# Fitting a Three-Helix Minibinder to a LytTR-Family Response Regulator

## The starting design

The target was a two-component transcriptional regulator of the LytTR family from Flavobacteriales, a protein of the kind bacteria use to turn signals into changes in gene expression. Its sequence, possibly one domain of the whole, was: MITAIALDDELPSLEIIEAFCANIETVDLKKTFLKTSEARYFLENNPVDLLFLDINMPATSGIDFYKTLPQETLVIFTTAYKEYAVESYEIGAFDYLLKPFSFQRFKMAIDRVAEQKRLLSAHDEGFIYFRVDYGLVKVVFSEILYIEGQDNYVKFYFENQKSLLVRITIKELLEKLPENSFCRIHRSSIVSLSKITSFRNKTVYIKDIALPVGNTYEEDFLKKL

The binder was a 63-residue minibinder with three helices. It began as: MTRAELLLAILEEYGLLEIEGFEDYIELLQDIIENSDLTDEQRELVIRYKDYIERQYERYKAQ

Predicted complex (target, then binder):
């Protein structure tokens, strides 16, 4: 869930952002602000992931406001001026929306924020515990190369440690793995997307290990590459 | 239903969510105001939104 606020000196700008956010399940628009002072006061006590920020405001430009923000706050600028869309890379903004923006373009910008947040969260939460024989075993996601399963068991293959056998089905395991980091490529195989070295002729390679991609899994796998 | 939600529903019904050009956008908003079966509240909301879009167009042209 992306937490967000919006700052724009014109109410209709805020209303369209509010309406668009209400139709996107991955974003929680906490509050909208017409005045920079109120947005700043809120941010001092309520950190958020994302700020929608108008560039042209009477008292303080959106660019000047941006420079006062913590680095971890992502900013999507909004404006009617074409020249700022060209300059967005130079000012370090996450994205830039030229007014009037379509819902599809707005959603694409949000989806990119969600992807960046998911990648950071996977790094921060990077493990899960499984129950095996005499206790719990910590499995660190970044250490997994691939997973092979049969019936009620899966076997984790790691880069730098011995394999691990866990009693869980592939279906149940997929619900516990980071969706953007792992992909099922076969009825019996899951791969870590970041560990793939190459893909050719319906075969995934992780270093010297060759894993076939099943016909029914290929379409979804290719969307994730 | 909030005013923002009502505005979005109108824009979606008349296909404006996919329009990114100012002139087409303004033309469609005017057509909605003149020719659609809107309540007084809905019509006022679209009129206010059209005024806002026209102000953004003036900024866009001023470059």
């Amino acid at each position: 869930m992306i937490t967000a606020i919006a700052l724009d000196d014109e109410l209709p700008s805020l209303e369209i952002i509010e309406a668009f956010c209400a139709n996107i399940e991955t974003v929680d628009l906490k509050k909208t602000f017409l005045k920079t002072s109120e947005a700043r006061y809120f941010l001092e006590n309520n950190p958020v992931d994302l700020l929608f920020l108008d560039i042209n405001m009477p008292a303080t430009s959106g660019i000047d406001f941006y420079k006062t923000l913590p680095q971890e706050t992502l900013v999507i600028f909004t404006t009617a001026y074409k020249e700022y869309a060209v300059e967005s890379y130079e000012i370090g903004a996450f994205d830039y929306l030229l007014k009037p923006f379509s819902f599809q373009r707005f959603k694409m910008a949000i989806d990119r924020v969600a992807e960046q947040k998911r990648l950071l969260s996977a790094h921060d939460e990077g493990f899960i515990y499984f129950r095996v024989d005499y206790g719990l075993v910590k499995v660190v996601f970044s250490e997994i190369l691939y997973i092979e399963g049969q019936d009620n068991y899966v076997k984790f293959y790691f880069e730098n440690q011995k394999s691990l056998l866990v009693r869980i089905t592939i279906k149940e395991l997929l619900e516990k793995l980071p969706e953007n980091s792992f992909c099922r490529i076969h009825r019996s195989s899951i791969v870590s997307l970041s560990k793939i070295t190459s893909f050719r002729n319906k075969t995934v390679y992780i270093k010297d290990i060759a894993l076939p991609v099943g016909n029914t899994y290929e379409e979804d796998f290719l969307k994730k590459l | 239903m909030t005013r923002a939600e009502l505005l979005l529903a109108i824009l979606e019904e008349y296909g404006l969510l996919e329009i990114e050009g100012f002139e087409d956008y303004i033309e469609l908003l005017q057509d909605i105001i003149e020719n659609s079966d809107l309540t007084d509240e809905q019509r006022e909301l679209v009129i206010r939104y059209k005024d806002y879009i026209e102000r953004q167009y003036e900024r866009y042209k001023a470059q």

All structures and binding effects described here were computed by models; none was measured in a laboratory.

In the starting model, binder helix 1 lay against the target helix containing E15, E18, A19 and F20. The loop after it, with L17 and E20, met F20, S102 and F103 of the target. Binder helix 2 placed F22 and Y25 on the target's K99-P100 loop, while helix 3 ran past E10, P12, S13 and K82, with R55 and R59 both forming salt bridges to E10.

## The aromatic contact at K99 and P100

The first design carried F22R, at the start of binder helix 2. The predicted effect was negative. F22 had rested against target K99 and P100, whereas the model found no reliable placement for R22. A likely reason is charge: arginine gives up an aromatic surface and brings a positive group towards the positive K99.

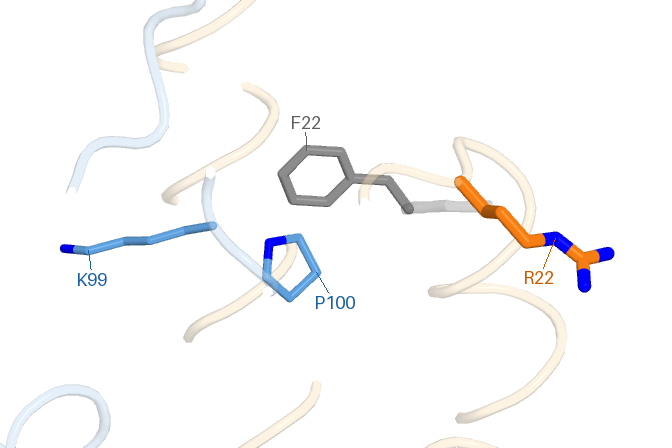
F22R in close-up, with the original side chain in gray, the new one in orange and target residues K99 and P100 in blue. In every panel, a dashed line is a polar contact in that particular model; the text goes by what most predictions agree on, which may be fewer bonds.

The next design joined two substitutions, F22W/R59M, and was disfavored by the calculation. Neither new side chain was placed reliably. W22 stayed aromatic but was bulkier; M59, on helix 3, could not replace the charge that R59 had offered target E10. The loss of that charge may have hurt, but the pair leaves the blame unassigned.

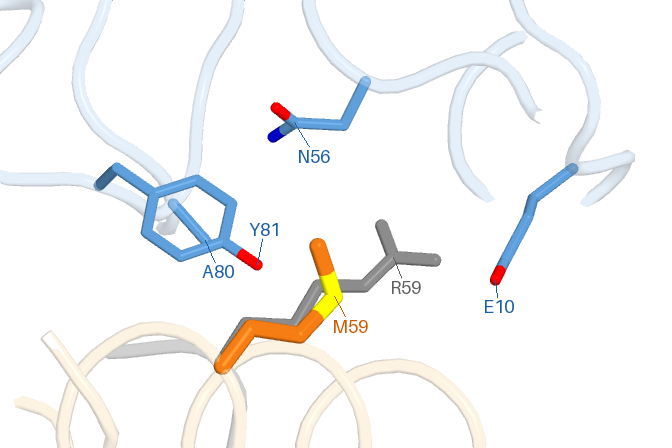
R59M in close-up, with target residues E10, N56, A80 and Y81.

## Helix 3 and the E20 loop

R48M/Y52D changed two helix 3 residues, and the modelled interaction got weaker. In the incumbent, R48 formed a salt bridge with target E15, and Y52 lay on E10, P12 and S13 with a hydrogen bond to S13. Neither replacement settled into a trustworthy position. One plausible cause is that D52 swapped a broad aromatic ring for a negative charge near the target's acidic E10.

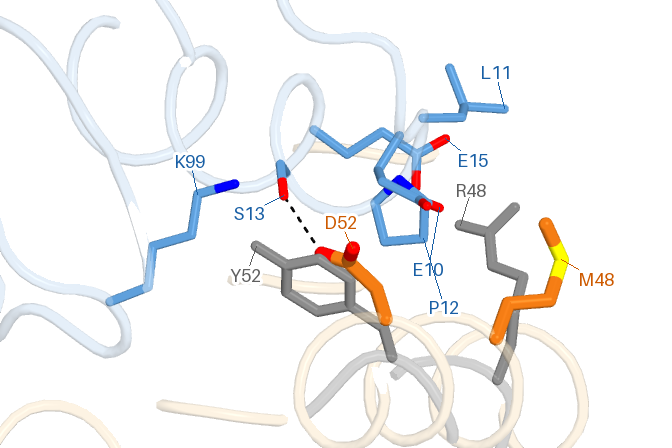
Y52D and R48M in close-up, with target residues E10, L11, P12, S13, E15 and K99.

E20D/Y49W paired a loop residue with one on helix 3; the calculation showed essentially no change, so the incumbent stayed. E20 had hydrogen-bonded to target S102, while the shorter D20 made only faint contact there and with P100. W49 gained fuller packing on target P12 and I16, as suits a larger aromatic. The gain and the loss may have offset each other.

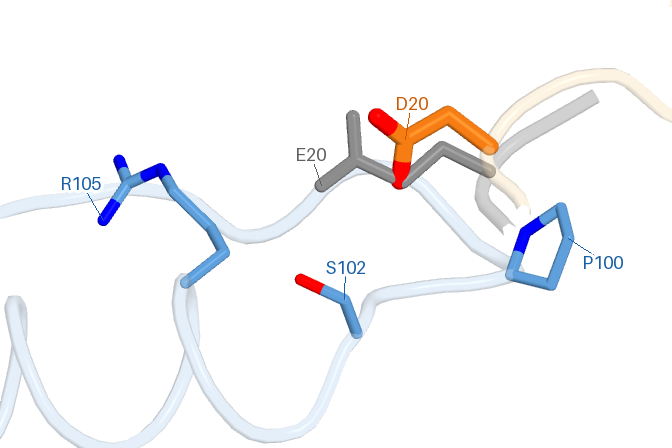
E20D in close-up, with target residues P100, S102 and R105.

In E20D/Q56D, the same loop substitution met a new one on helix 3, and this design was expected to be a weaker binder. Q56 had hydrogen-bonded to target E10 and packed against A80 and K99. No dependable placement emerged for either aspartate. Both are shorter than the residues they replaced, which may have cost reach, though the two effects cannot be separated.

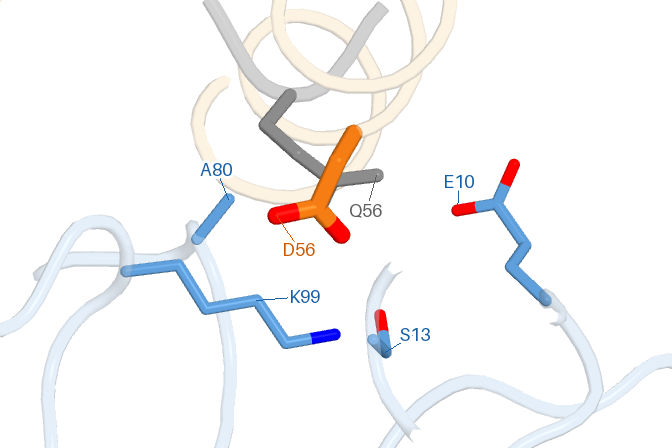
Q56D laid onto the earlier design's pose, with target residues E10, S13, A80 and K99.

## The L17 loop

L17A/R59G trimmed the loop between helices 1 and 2 and also a helix 3 position. It was predicted to weaken binding. L17 had packed on target F20, with its backbone hydrogen-bonded to the backbone of F103, and R59 had bridged to E10. Neither replacement was confidently positioned. Alanine offers little hydrophobic surface and glycine has no side chain, so lost contact is a reasonable inference for the pair.

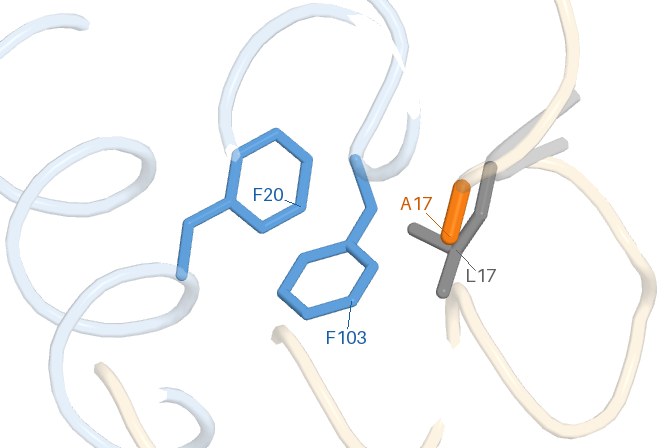
L17A in close-up, with target residues F20 and F103.

L17M, tested alone, was predicted to strengthen binding and became the incumbent. M17 kept the packing on target F20 and the backbone hydrogen bond with F103, and added packing on the F103 side chain. Methionine's long, flexible, nonpolar chain probably suits a site between two phenylalanines. Nearby, binder E18 also gained a hydrogen bond to the backbone of target Q104.

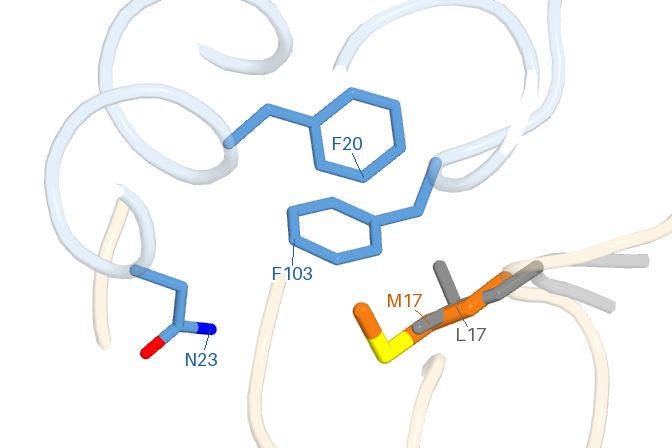
L17M in close-up, with target residues F20, N23 and F103.

## Helix 3 from E10 to K82

R48S/Y60W, both on helix 3, came out favored by the calculation and was carried forward. By now R48 only grazed target L11, and S48 made no steady contact at all. W60 still lay on target K82, as Y60 had. Binder L7 and Y49 gained contacts with target I16. Tryptophan's larger aromatic face may have helped, but the pair does not prove it.

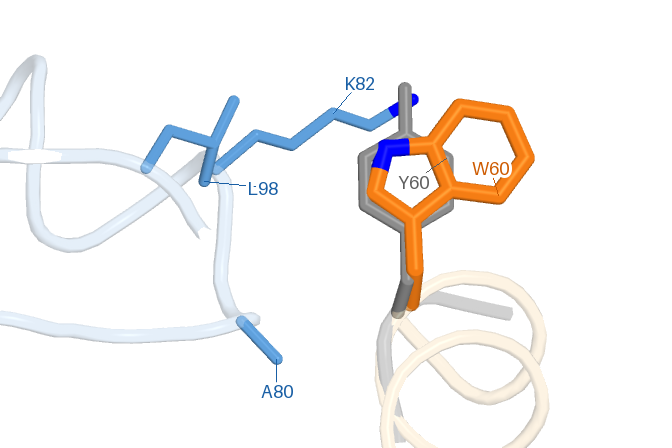
Y60W in close-up, with target residues A80, K82 and L98.

E20D/R59K was expected to be a weaker binder than the new incumbent. K59 kept the salt bridge to target E10 and the packing on A80 and Y81. D20 still touched F101 and S102 but lost both hydrogen bonds to S102, one of them to its backbone. The shorter acid is therefore the likelier source of the loss, though not an isolated one.

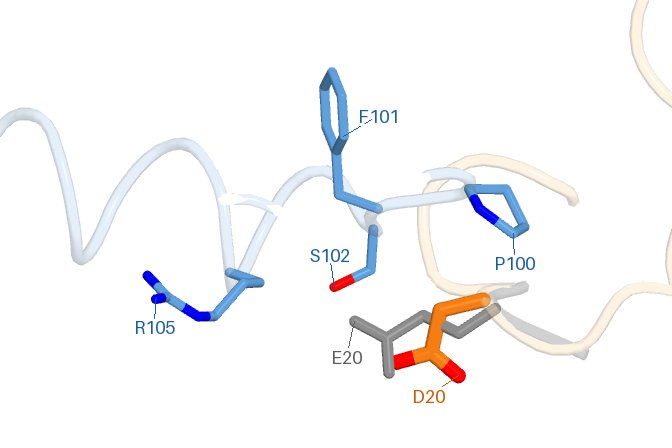
E20D in close-up, with target residues P100, F101, S102 and R105.

With Y49Q/Q56E, two more helix 3 substitutions, the predicted effect was positive, and the design became the incumbent. Q49 hydrogen-bonded to the backbone of target P12 while still packing on I16. E56 gave up the hydrogen bond to E10 but formed a salt bridge with K99. Opposite charge plausibly favors glutamate here, and it is as long as the glutamine it replaced. The two contributions remain joined.

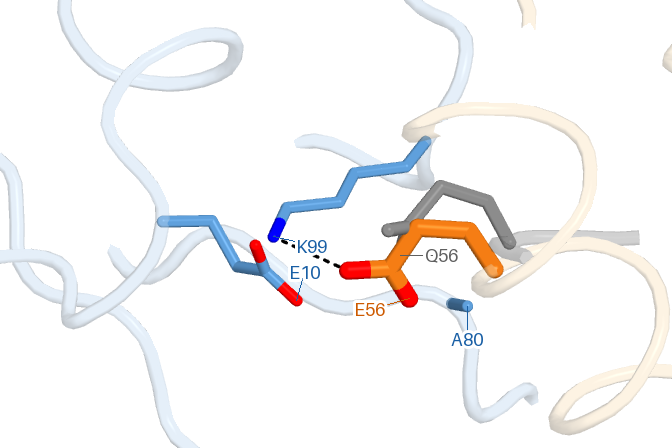
Q56E in close-up, with target residues E10, A80 and K99.

## Helix 1 and its neighbors

E12T/R55K joined a helix 1 position to one on helix 3, and the modelled interaction became far weaker. K55 kept the salt bridge with target E10. T12 lost only a faint contact with target N23, and binder E18 lost its hydrogen bond to the backbone of Q104. These small changes do not explain so large a drop.

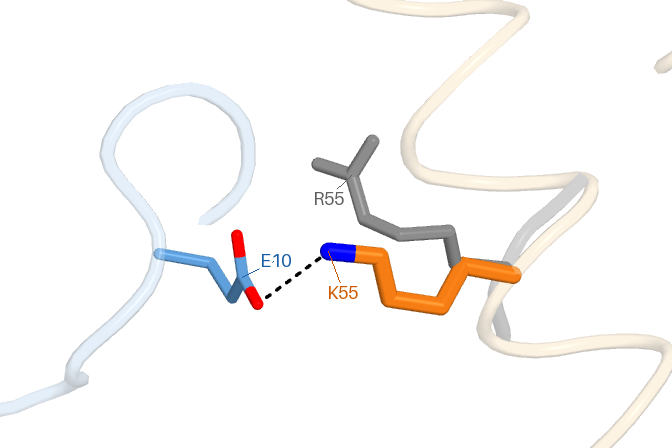
R55K in close-up, with target residue E10.

R3Y/Y25F, on helices 1 and 2, was strongly disfavored. R3 had formed a salt bridge with target E15, and Y25 had packed on P100. Neither new side chain was placed with confidence. Tyrosine cannot supply arginine's positive charge, which may account for part of the loss; the share due to Y25F is unknown.

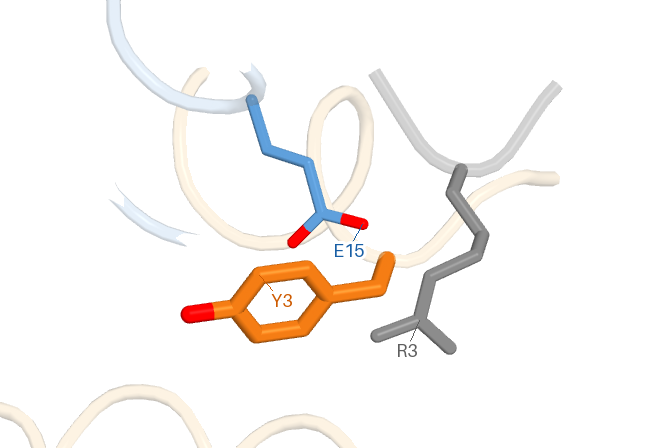
R3Y laid onto the earlier design's pose, with target residue E15.

L11M/G21N altered helix 1 and the loop before helix 2. It was expected to be a stronger binder, and it replaced the incumbent. L11 had only brushed target I16, A19 and F20, whereas M11 packed properly on F20. N21 touched P100 as lightly as G21 had. Methionine's flexible nonpolar chain probably suits the phenylalanine, although the substitutions were not tested apart.

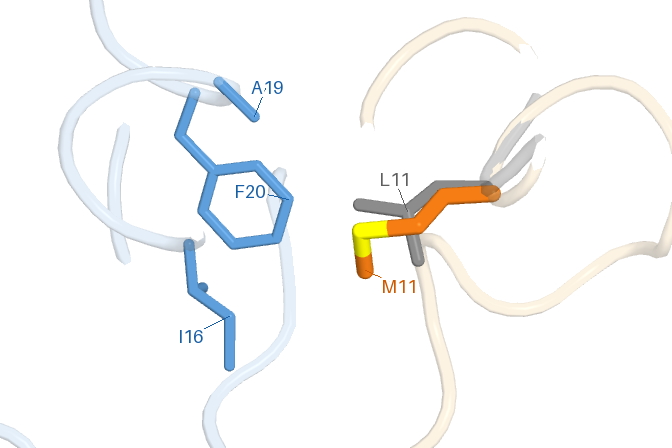
L11M in close-up, with target residues I16, A19 and F20.

E12Q/E34D left predicted binding about level, so neither substitution was kept. Q12 grazed target N23 just as E12 had, and residue 34 on helix 2 made no steady target contact in either form. Positions this marginal plausibly have little influence.

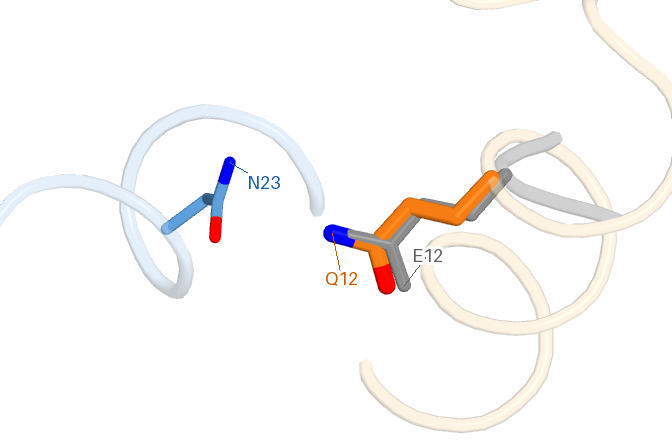
E12Q in close-up, with target residue N23.

## The E10 contact

R59K, now tested alone, was neither favored nor disfavored to any real degree, and the incumbent stood. K59 lost the salt bridge to target E10 but packed on Y81. R55 also bridges to E10, which may have softened the loss.

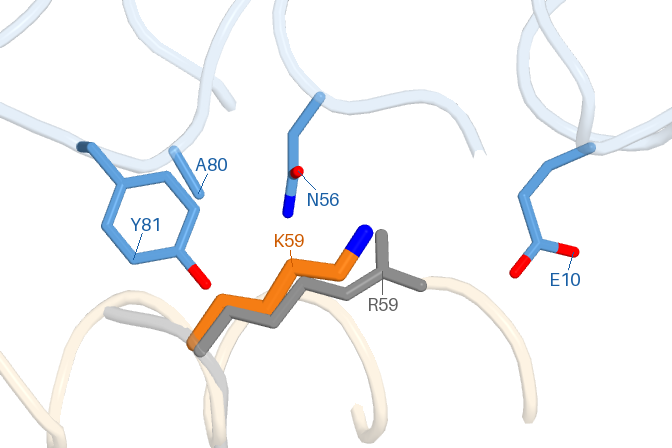
R59K in close-up, with target residues E10, N56, A80 and Y81.

## The best design

The best design overall was the one that introduced L11M/G21N, which also carried L17M, R48S, Y60W, Y49Q and Q56E. It was predicted to bind far more strongly than the start. Its sequence was: MTRAELLLAIMEEYGLMEIENFEDYIELLQDIIENSDLTDEQRELVISQKDYIEREYERWKAQ

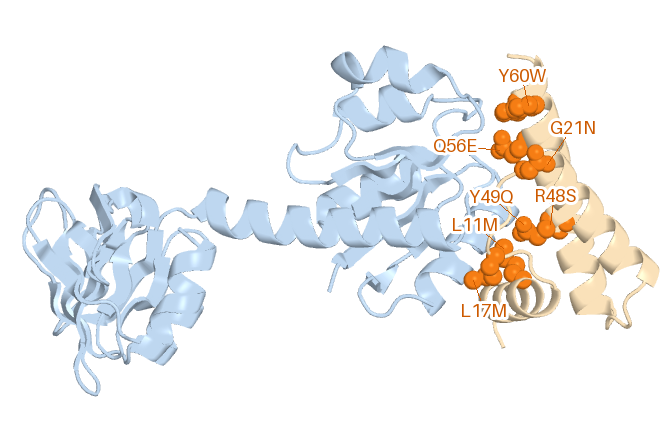
The whole complex, with the target in pale blue, the binder in pale orange and the side chains that differ from the start as orange spheres.

## What this target wants from a binder

The predictions favor nonpolar side chains facing the target's F20 and F103. Methionine at position 17 has the clearest support, having been tested alone; M11 looks similar but arrived with G21N. Alanine at 17 fared poorly, though only alongside R59G.

Against K99 and P100, the predictions favor an aromatic residue at 22 and disfavor arginine there. Tryptophan at 22 remains unsettled, because R59M came with it. Keeping Y25 is prudent, but Y25F was tried only with R3Y. At 56, glutamate can pair with K99, while the shorter aspartate did worse in its pairing.

Glutamate at 20 suits S102: aspartate never improved a design in three pairings. Around E10, the predictions favor keeping R55 and Y52, again on paired evidence. Position 59 tolerated lysine when tested alone, but designs with methionine or glycine there were disfavored. R3 offers a positive charge to E15, Q49 reaches P12, and W60 covers A80 and K82.

What to avoid is positive charge crowding K99, short side chains where reach matters, and heavy effort on positions such as 12 and 34, whose E12Q/E34D pairing changed little.